The surface covered by the nanobody in this study consisted of a β-strand, the loop leading into it and parts of the neighboring helices. It belonged to a damage-inducible protein from Actinomycetes, of which the sequence used may be a single domain.

Target sequence: MEARELVAALVRRGQTVATAESLTAGLVCATLTEVPGSSAAVRGGLVVYATDLKRTLAGVDADLLAEHGAVHPEVAAQLARGARERCGADWGLGLTGVAGPDPQDGVAPGTVHLAVAGEGVLGARTLRMSGDRGAVRRASVTAALNLLGEQLA

Starting nanobody: QVQLQESGGGLVQAGGSLRLSCAKSGRTDDSLITGWFRQAPGKEREFVAAIITVLNKTNYADSVKGRFTILRDKGMNTAYLQMNSLEPEDTAVYYCAASNFIRETGFEPDFWGQGTQVTVSS

In silico complex, binder last:
């Protein structure tokens, strides 16, 4: 679902979204806010690039981060919940992964964990992509919007 | 589009064992939850087992607890149902199922396989 369509769907439902982004560094939020009228649907977001900020800003469990590192599907799920709670939104999107070119925490470049959290629902996907750093980041944005879009359809 | 294919069904004597496999075609991503349902003749389709693949957490119907085990192959898009101590009441068509979402209403699959027959003789 394109950003314009997603924002329109949220506005029609009277609902809002927020993001917690690591590898995409705010690109999901930036993409959504390019849509005119997006202030009615987008609460904002957290850029939690450093691992400790995932805990302090988004509320990701410290033991989870210590045991599994930042690139893990449960971290994405907790980021999505954290975005929802901390920003006071109906929906939260969480993203963590390895854009490359180097691996991180033993995880290959192109691995990205996505999650969407809402009332009574959690959605998630894990992507294994090829391409350079920019391609991985852009594809992650598209996939995050699609995951939320499946929920609003 | 994700497609699911079951295999490993067949005829087995009561007390025997069987392992079902579910292969996912179009391996572009991992589903959040994969599971098994079954449908006996004249009955409604019923839940058997599920695994939340990213958390490696399992759930089972009471009728199969301790006898059935759901497993997943690392690095492959394949799930298994190990069925031990089979009873004639386990006779059914077994379906693999998957979803990208967990809802408070439970496991509601978005994708279904074609089914594989399991027949348990006395």
């Amino acid at each position: 679902m394109e950003a314009r369509e997603l924002v329109a769907a949220l506005v029609r439902r009277g609902q809002t979204v927020a993001t917690a982004e690591s590898l995409t560094a705010g690109l999901v939020c930036a993409t959504l806010t390019e849509v005119p009228g997006s202030s009615a649907a987008v609460r904002g977001g957290l850029v939690v690039y450093a691992t400790d900020l995932k805990r302090t800003l988004a509320g990701v469990d410290a033991d989870l981060l210590a045991e599994h590192g930042a690139v893990h599907p449960e971290v994405a799920a907790q980021l999505a919940r954290g975005a929802r709670e901390r920003c006071g939104a109906d929906w939260g999107l969480g993203l963590t992964g390895v854009a490359g070119p180097d691996p991180q925490d033993g995880v290959a470049p192109g691995t990205v964990h996505l999650a969407v959290a809402g009332e009574g629902v959690l959605g998630a996907r894990t992507l294994r992509m090829s391409g350079d750093r920019g391609a991985v980041r852009r594809a992650s944005v598209t996939a995050a919007l699609n995951l939320l879009g499946e929920q609003l359809a | 589009q994700v497609q699911l294919q079951e295999s490993g069904g067949g005829l087995v004597q009561a007390g025997g064992s069987l392992r079902l496999s579910c292969a996912k075609s179009g391996r572009t991503d991992d589903s959040l939850i994969t599971g098994w349902f079954r449908q006996a003749p004249g009955k409604e389709r019923e839940f058997v087992a599920a695994i939340i693949t990213v958390l490696n957490k399992t759930n089972y119907a009471d009728s199969v607890k301790g006898r059935f085990t759901i497993l997943r192959d690392k690095g492959m898009n394949t799930a298994y149902l190990q069925m031990n101590s089979l009873e004639p009441e386990d006779t059914a068509v077994y379906y693999c199922a998957a979803s990208n979402f967990i809802r408070e209403t439970g496991f509601e699959p978005d994708f279904w396989g074609q089914g594989t027959q399991v027949t348990v003789s006395s």

All structures and outcomes here were a model's predictions, and none came from an experiment. Residues are numbered sequentially along each chain, with no antibody numbering scheme.

In the starting complex, the binder's third hypervariable loop, CDR3, lay along the target strand. Its Asn100, Ile102 and Glu104 made main-chain hydrogen bonds to the target's Ala124, Leu122 and Gly120, respectively. In CDR1, Asp29 and Asp30 formed salt bridges with the target's Arg125 and Arg128, while Val54 of CDR2 touched the target's Pro73. This design served as the first lead, and each variant was made from the current lead and compared with it.

Mutation of phenylalanine 101 to tyrosine, in CDR3, was computed to be unfavorable. The phenyl ring had nestled among the target's Val121, Gly123, Leu147, Glu150 and Gln151, and with tyrosine the model could not place the binder reliably. A hydroxyl lengthens the ring and needs a hydrogen-bonding partner if buried, so the site may have lacked either the room or the partner.

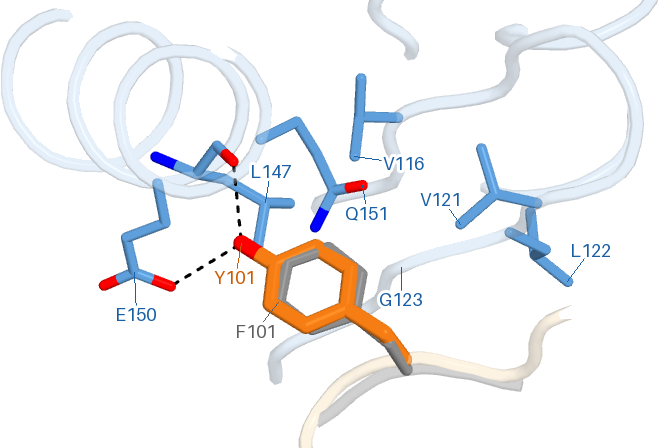
Phenylalanine 101 to tyrosine, with the old side chain in gray, the new one in orange and target residues, including Val121, Leu147 and Gln151, in blue. The close-ups each come from a single predicted structure, whose polar contacts are dashed; the description keeps to bonds found in a majority of the models.

A variant combining aspartate 29 to tryptophan, aspartate 30 to tyrosine, leucine 32 to tyrosine and glutamate 104 to glutamine came out behind in the prediction. It removed the carboxylates paired with the target's Arg125 and Arg128 and put a larger ring where the binder's Leu32 had met the target's Ala124. No dependable complex emerged. Lost charge pairing and crowding in CDR1 were both plausible causes, though no single mutation could be blamed.

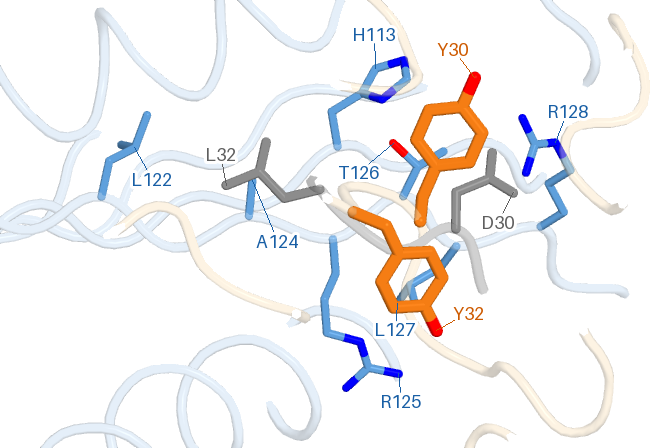
Aspartate 30 to tyrosine and leucine 32 to tyrosine, laid onto the earlier design's pose near the target's Ala124, Arg125 and Arg128.

Changing threonine 28 to aspartate made the nanobody less likely to bind, by the model. This CDR1 threonine had no steady contact with the target, and the variant's position was uncertain. An acid might have been expected to suit the nearby target Arg128, and the contacts did not explain the result.

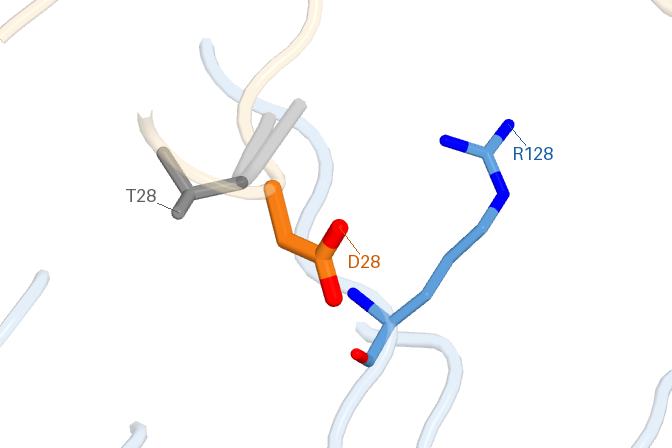
Threonine 28 to aspartate, shown with the target's Arg128.

With arginine 103 to phenylalanine, the design fell behind in the prediction. The CDR3 arginine had rested against the target's Val121 and hydrogen-bonded to its Gln151. A phenyl ring cannot make that bond, which may have mattered in this background, although the modelled complex was too uncertain to show where the ring went.

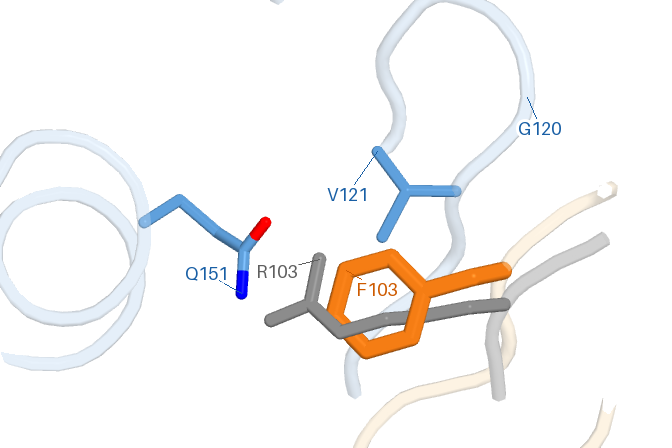
Arginine 103 to phenylalanine, beside the target's Gly120, Val121 and Gln151.

Isoleucine 102 to phenylalanine was computed to be unfavorable as well, and gave no well-defined binding mode. The isoleucine had engaged the target's Leu122 through a main-chain hydrogen bond, which either amino acid can make, so the contacts left the cause open. The starting design remained the current lead.

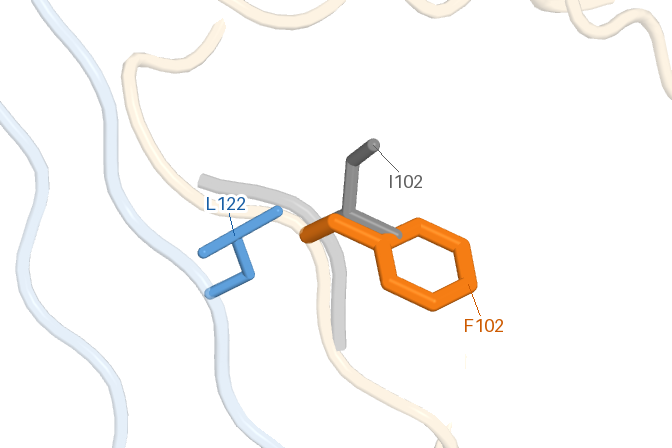
Isoleucine 102 to phenylalanine, next to the target's Leu122.

A variant carrying aspartate 30 to histidine, valine 54 to isoleucine, asparagine 100 to aspartate and isoleucine 102 to phenylalanine came out ahead in the prediction. The binder's Asp100 kept the main-chain bond to the target's Ala124 and formed a salt bridge with its Arg125, which the asparagine had merely leaned against. The binder's Asp29 gave up its own bridge to that arginine, and His30 lay against the target's Thr126 in place of the former pairing with Arg128.

Elsewhere, the binder's Ile54 still touched the target's Pro73, Phe102 retained the bond to the target's Leu122, and Leu32 gained contact with that same leucine. The charge pairing with the target's Arg125 had thus passed from CDR1 to CDR3, although this variant alone could not assign the credit. All four mutations were carried into the new lead.

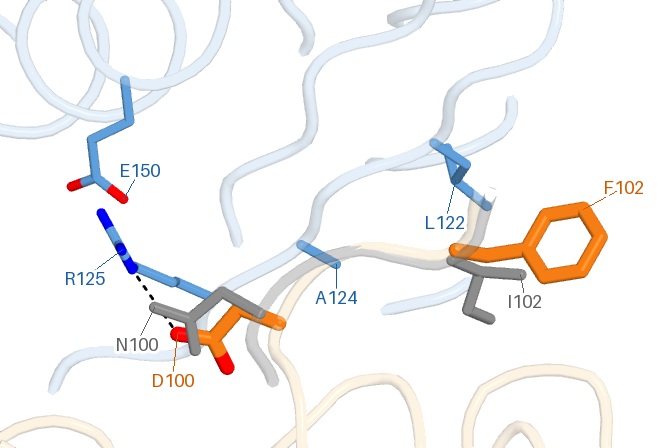
Asparagine 100 to aspartate and isoleucine 102 to phenylalanine, with the target's Leu122, Ala124, Arg125 and Glu150.

Reverting aspartate 100 to asparagine made the design far less likely to bind, by the model, which no longer settled on a placement. The two side chains are almost the same size, and both allow the main-chain bond to the target's Ala124, but only aspartate can form a salt bridge with its Arg125. This single mutation therefore suggested that the current lead depended heavily on that charge.

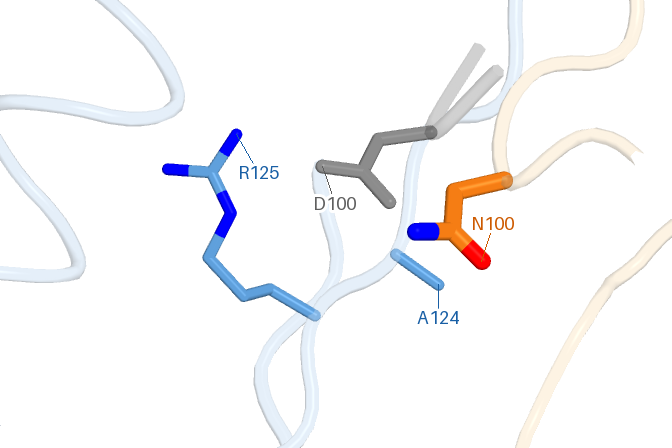
Aspartate 100 to asparagine, facing the target's Ala124 and Arg125.

Phenylalanine 101 to leucine together with phenylalanine 102 to isoleucine was computed to be strongly unfavorable. The first ring had lain against the target's Gly123, Leu147, Glu150 and Gln151, while the second residue supplied the main-chain bond to Leu122. Leucine is smaller and lacks a flat face, so it may have filled the first site poorly. With both rings gone and the complex unresolved, the two effects could not be separated.

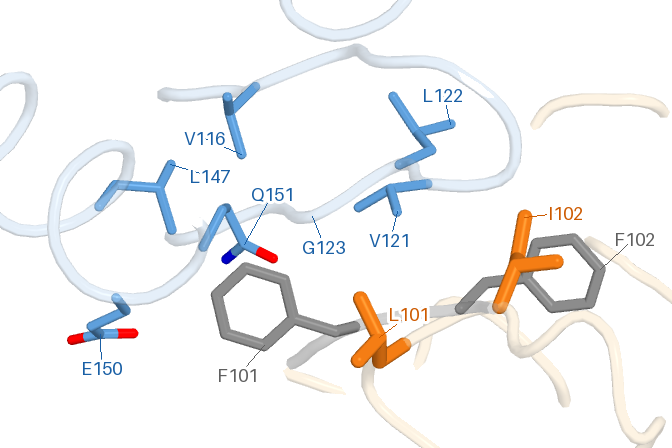
Phenylalanine 101 to leucine and phenylalanine 102 to isoleucine, among the target's Leu122, Gly123, Leu147 and Gln151.

Arginine 103 to phenylalanine, now made in the current lead, was computed to be favorable. In this background the arginine only grazed the target's Gly120, Val121 and Gln151, whereas the ring settled against Val121 and Gln151. The contrast with the earlier attempt suggested that the same mutation could cost a hydrogen bond in one design and replace a nearly idle side chain in another. Phe103 was kept.

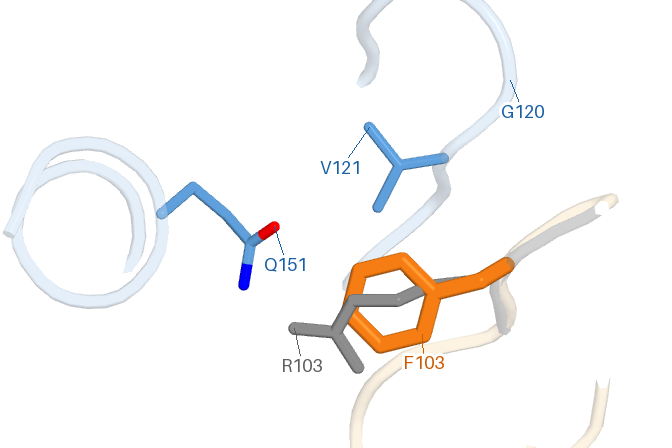
Arginine 103 to phenylalanine, with the target's Gly120, Val121 and Gln151.

The combination of leucine 32 to phenylalanine, aspartate 100 to serine, phenylalanine 101 to leucine and phenylalanine 102 to leucine came out far behind in the prediction. The binder's Leu32 had fitted against the target strand from Leu122 to Ala124, and it was enlarged just as CDR3 lost two rings and its partner for the target's Arg125. No reliable arrangement was found. The missing charge might have sufficed, judging by the asparagine reversion, but the other mutations could also have contributed.

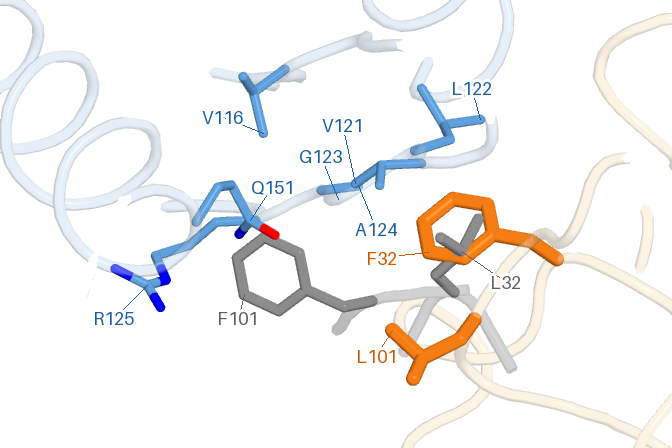
Phenylalanine 101 to leucine and leucine 32 to phenylalanine, near the target's Val121, Leu122, Gly123 and Ala124.

Introducing isoleucine 54 to valine, phenylalanine 101 to isoleucine, phenylalanine 102 to isoleucine and phenylalanine 103 to arginine left the nanobody much less likely to bind, by the model. In the current lead, Ile54 reached the target's Pro73, Glu74, Ala77 and Leu122. The variant shortened that side chain and stripped CDR3 of its consecutive aromatic rings, and its docking became uncertain. A broad loss of nonpolar contact was a reasonable interpretation, with no one position singled out.

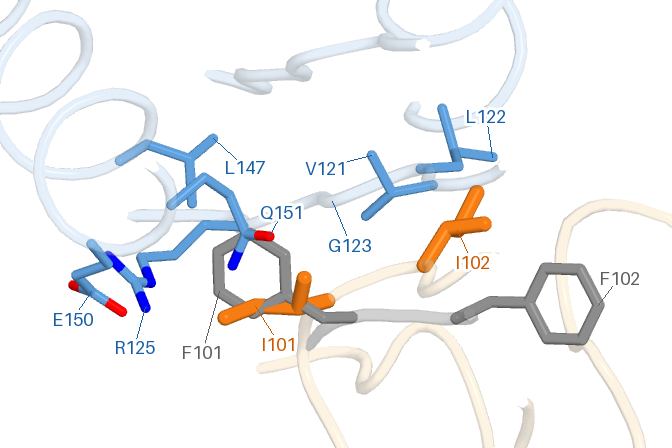
Phenylalanine 101 to isoleucine and phenylalanine 102 to isoleucine, laid onto the earlier design's pose by the target's Leu122, Gly123 and Leu147.

Phenylalanine 103 to tryptophan was computed to be highly unfavorable. The phenyl ring had sat against the target's Val121 and Gln151, but the indole yielded no trustworthy complex. Aromatic character alone was evidently insufficient, and the larger double ring may have been hard to accommodate there.

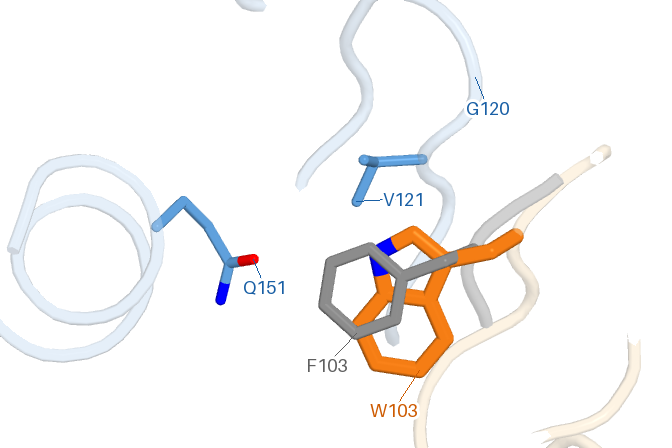
Phenylalanine 103 to tryptophan, alongside the target's Gly120, Val121 and Gln151.

Mutation of phenylalanine 102 to glycine put the design far behind in the prediction, with its placement in doubt. Glycine could in principle still make the main-chain bond to the target's Leu122, so the contacts offered no direct explanation. One possibility was that its flexibility made the extended shape of CDR3 harder to maintain.

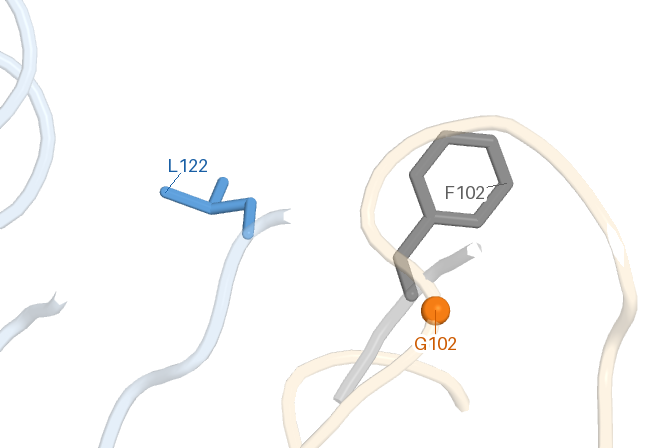
Phenylalanine 102 to glycine, laid onto the earlier design's pose beside the target's Leu122.

Pairing threonine 28 to aspartate with phenylalanine 102 to tyrosine made the nanobody far more likely to bind, by the model. The threonine had only brushed the target's Thr126 and Arg128, whereas Asp28 lay against its Leu127 and hydrogen-bonded to the main chain of Arg128. The rest of CDR1 also engaged more closely: Arg27 met the target's Arg128, His30 rested on its Arg125, and Asp29 formed a main-chain bond with its Thr126. Tyr102 preserved the bond to the target's Leu122.

The binder's main-chain pairing now extended farther along the target strand. The new contacts clustered around Asp28, but that mutation had been computed to be unfavorable alone in the starting design, and the tyrosine was not tested separately. The gain therefore belonged to the pair, and both entered the current lead.

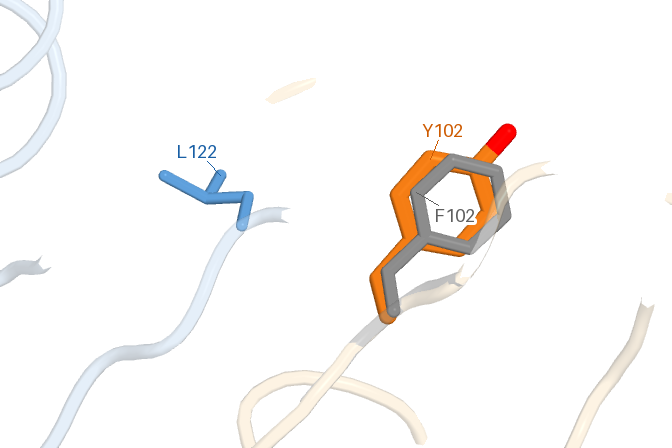
Phenylalanine 102 to tyrosine, shown with the target's Leu122.

A variant with leucine 32 to isoleucine, isoleucine 54 to leucine, leucine 55 to valine and tyrosine 102 to glutamine was computed to be strongly unfavorable. The binder's Leu32 and Leu55 had both touched the target's Leu122, and Ile54 had met its Pro73 and Glu74. Even conservative exchanges move branch points and can spoil a close fit, and here the ring at 102 was lost too. The model found no convincing complex, leaving the individual effects unknown.

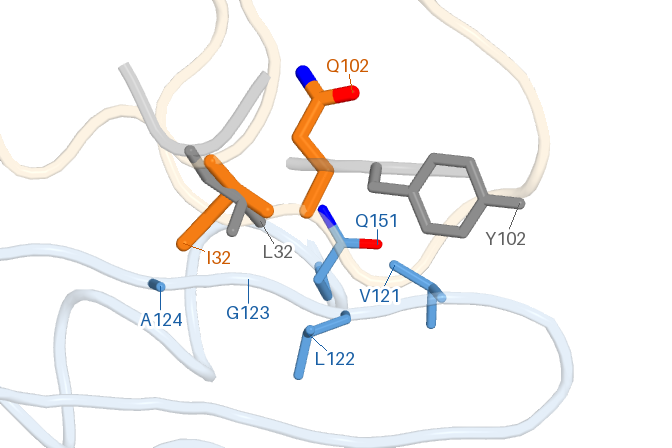
Leucine 32 to isoleucine and tyrosine 102 to glutamine, laid onto the earlier design's pose along the target's Leu122, Gly123 and Ala124.

Phenylalanine 103 to glycine came out far behind in the prediction. Without the ring that had met the target's Val121 and Gln151, the residue only skimmed Gly120 and Val121, and the binder shifted. Its Leu32 now touched the target's Pro73 and Glu74, while its Arg27 lay close to the like-charged target Arg128. The binder's Asp28 lost its hold on the target's Leu127 and Arg128, and Asp29 its bond to Thr126. The ring at one end of the interface thus appeared to help position CDR1 at the other.

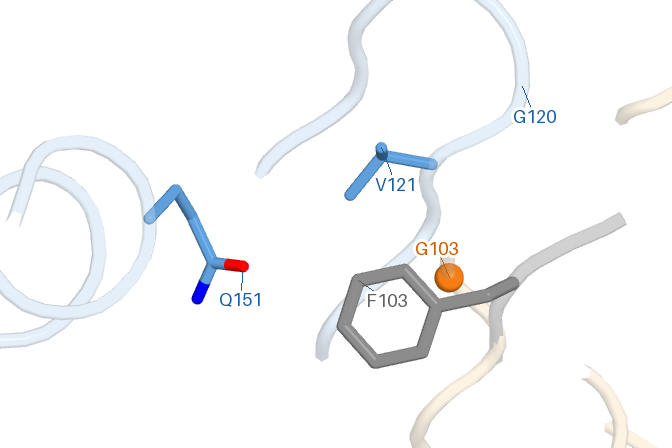
Phenylalanine 103 to glycine, near the target's Gly120, Val121 and Gln151.

The best design overall was the lead that acquired Asp28 and Tyr102, and it also carried His30, Ile54, Asp100 and Phe103. It came out far ahead of the starting nanobody in the prediction, with a confidently modelled interface.

Final nanobody: QVQLQESGGGLVQAGGSLRLSCAKSGRDDHSLITGWFRQAPGKEREFVAAIITILNKTNYADSVKGRFTILRDKGMNTAYLQMNSLEPEDTAVYYCAASDFYFETGFEPDFWGQGTQVTVSS

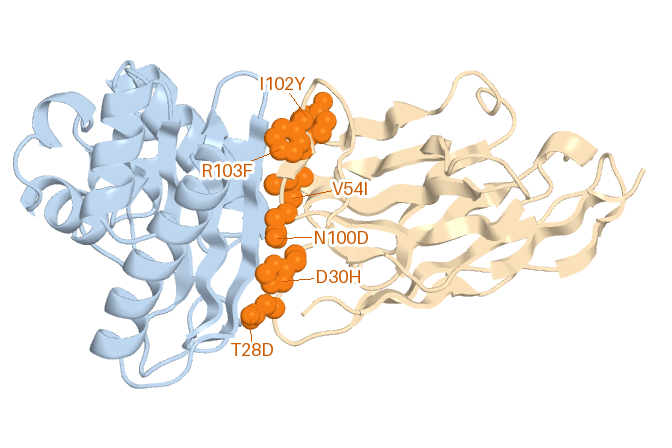
The whole final complex, with the target in pale blue, the binder in pale orange and the side chains that differ from the start as orange spheres.

Taken together, the predictions favored a binder that followed the target strand with main-chain hydrogen bonds, from binder positions 104, 102, 100 and 29 to the target's Gly120, Leu122, Ala124 and Thr126. They favored aspartate at 100 opposite the target's Arg125, despite the nearby target Glu150, and phenylalanine at 101 against the target's Gly123, Leu147, Glu150 and Gln151. Once the arginine at 103 had lost its hydrogen bond, phenylalanine was preferred there too, beside the target's Val121 and Gln151. Tyrosine at 102 and aspartate at 28 were favored as a pair. Aliphatic side chains at 32, 54 and 55 covered the target's Leu122 and Pro73, although none was tested alone.

The predictions argued against removing the charge at 100, adding a hydroxyl at 101, placing glycine at 102 or 103, or enlarging 103 to tryptophan. Every variant that traded the ring at 101 for an aliphatic side chain also fell behind, always in company with other mutations. Preferences at 28, 102 and 103 were best read in context, since mutations disfavored in the starting nanobody later appeared in designs that came out ahead.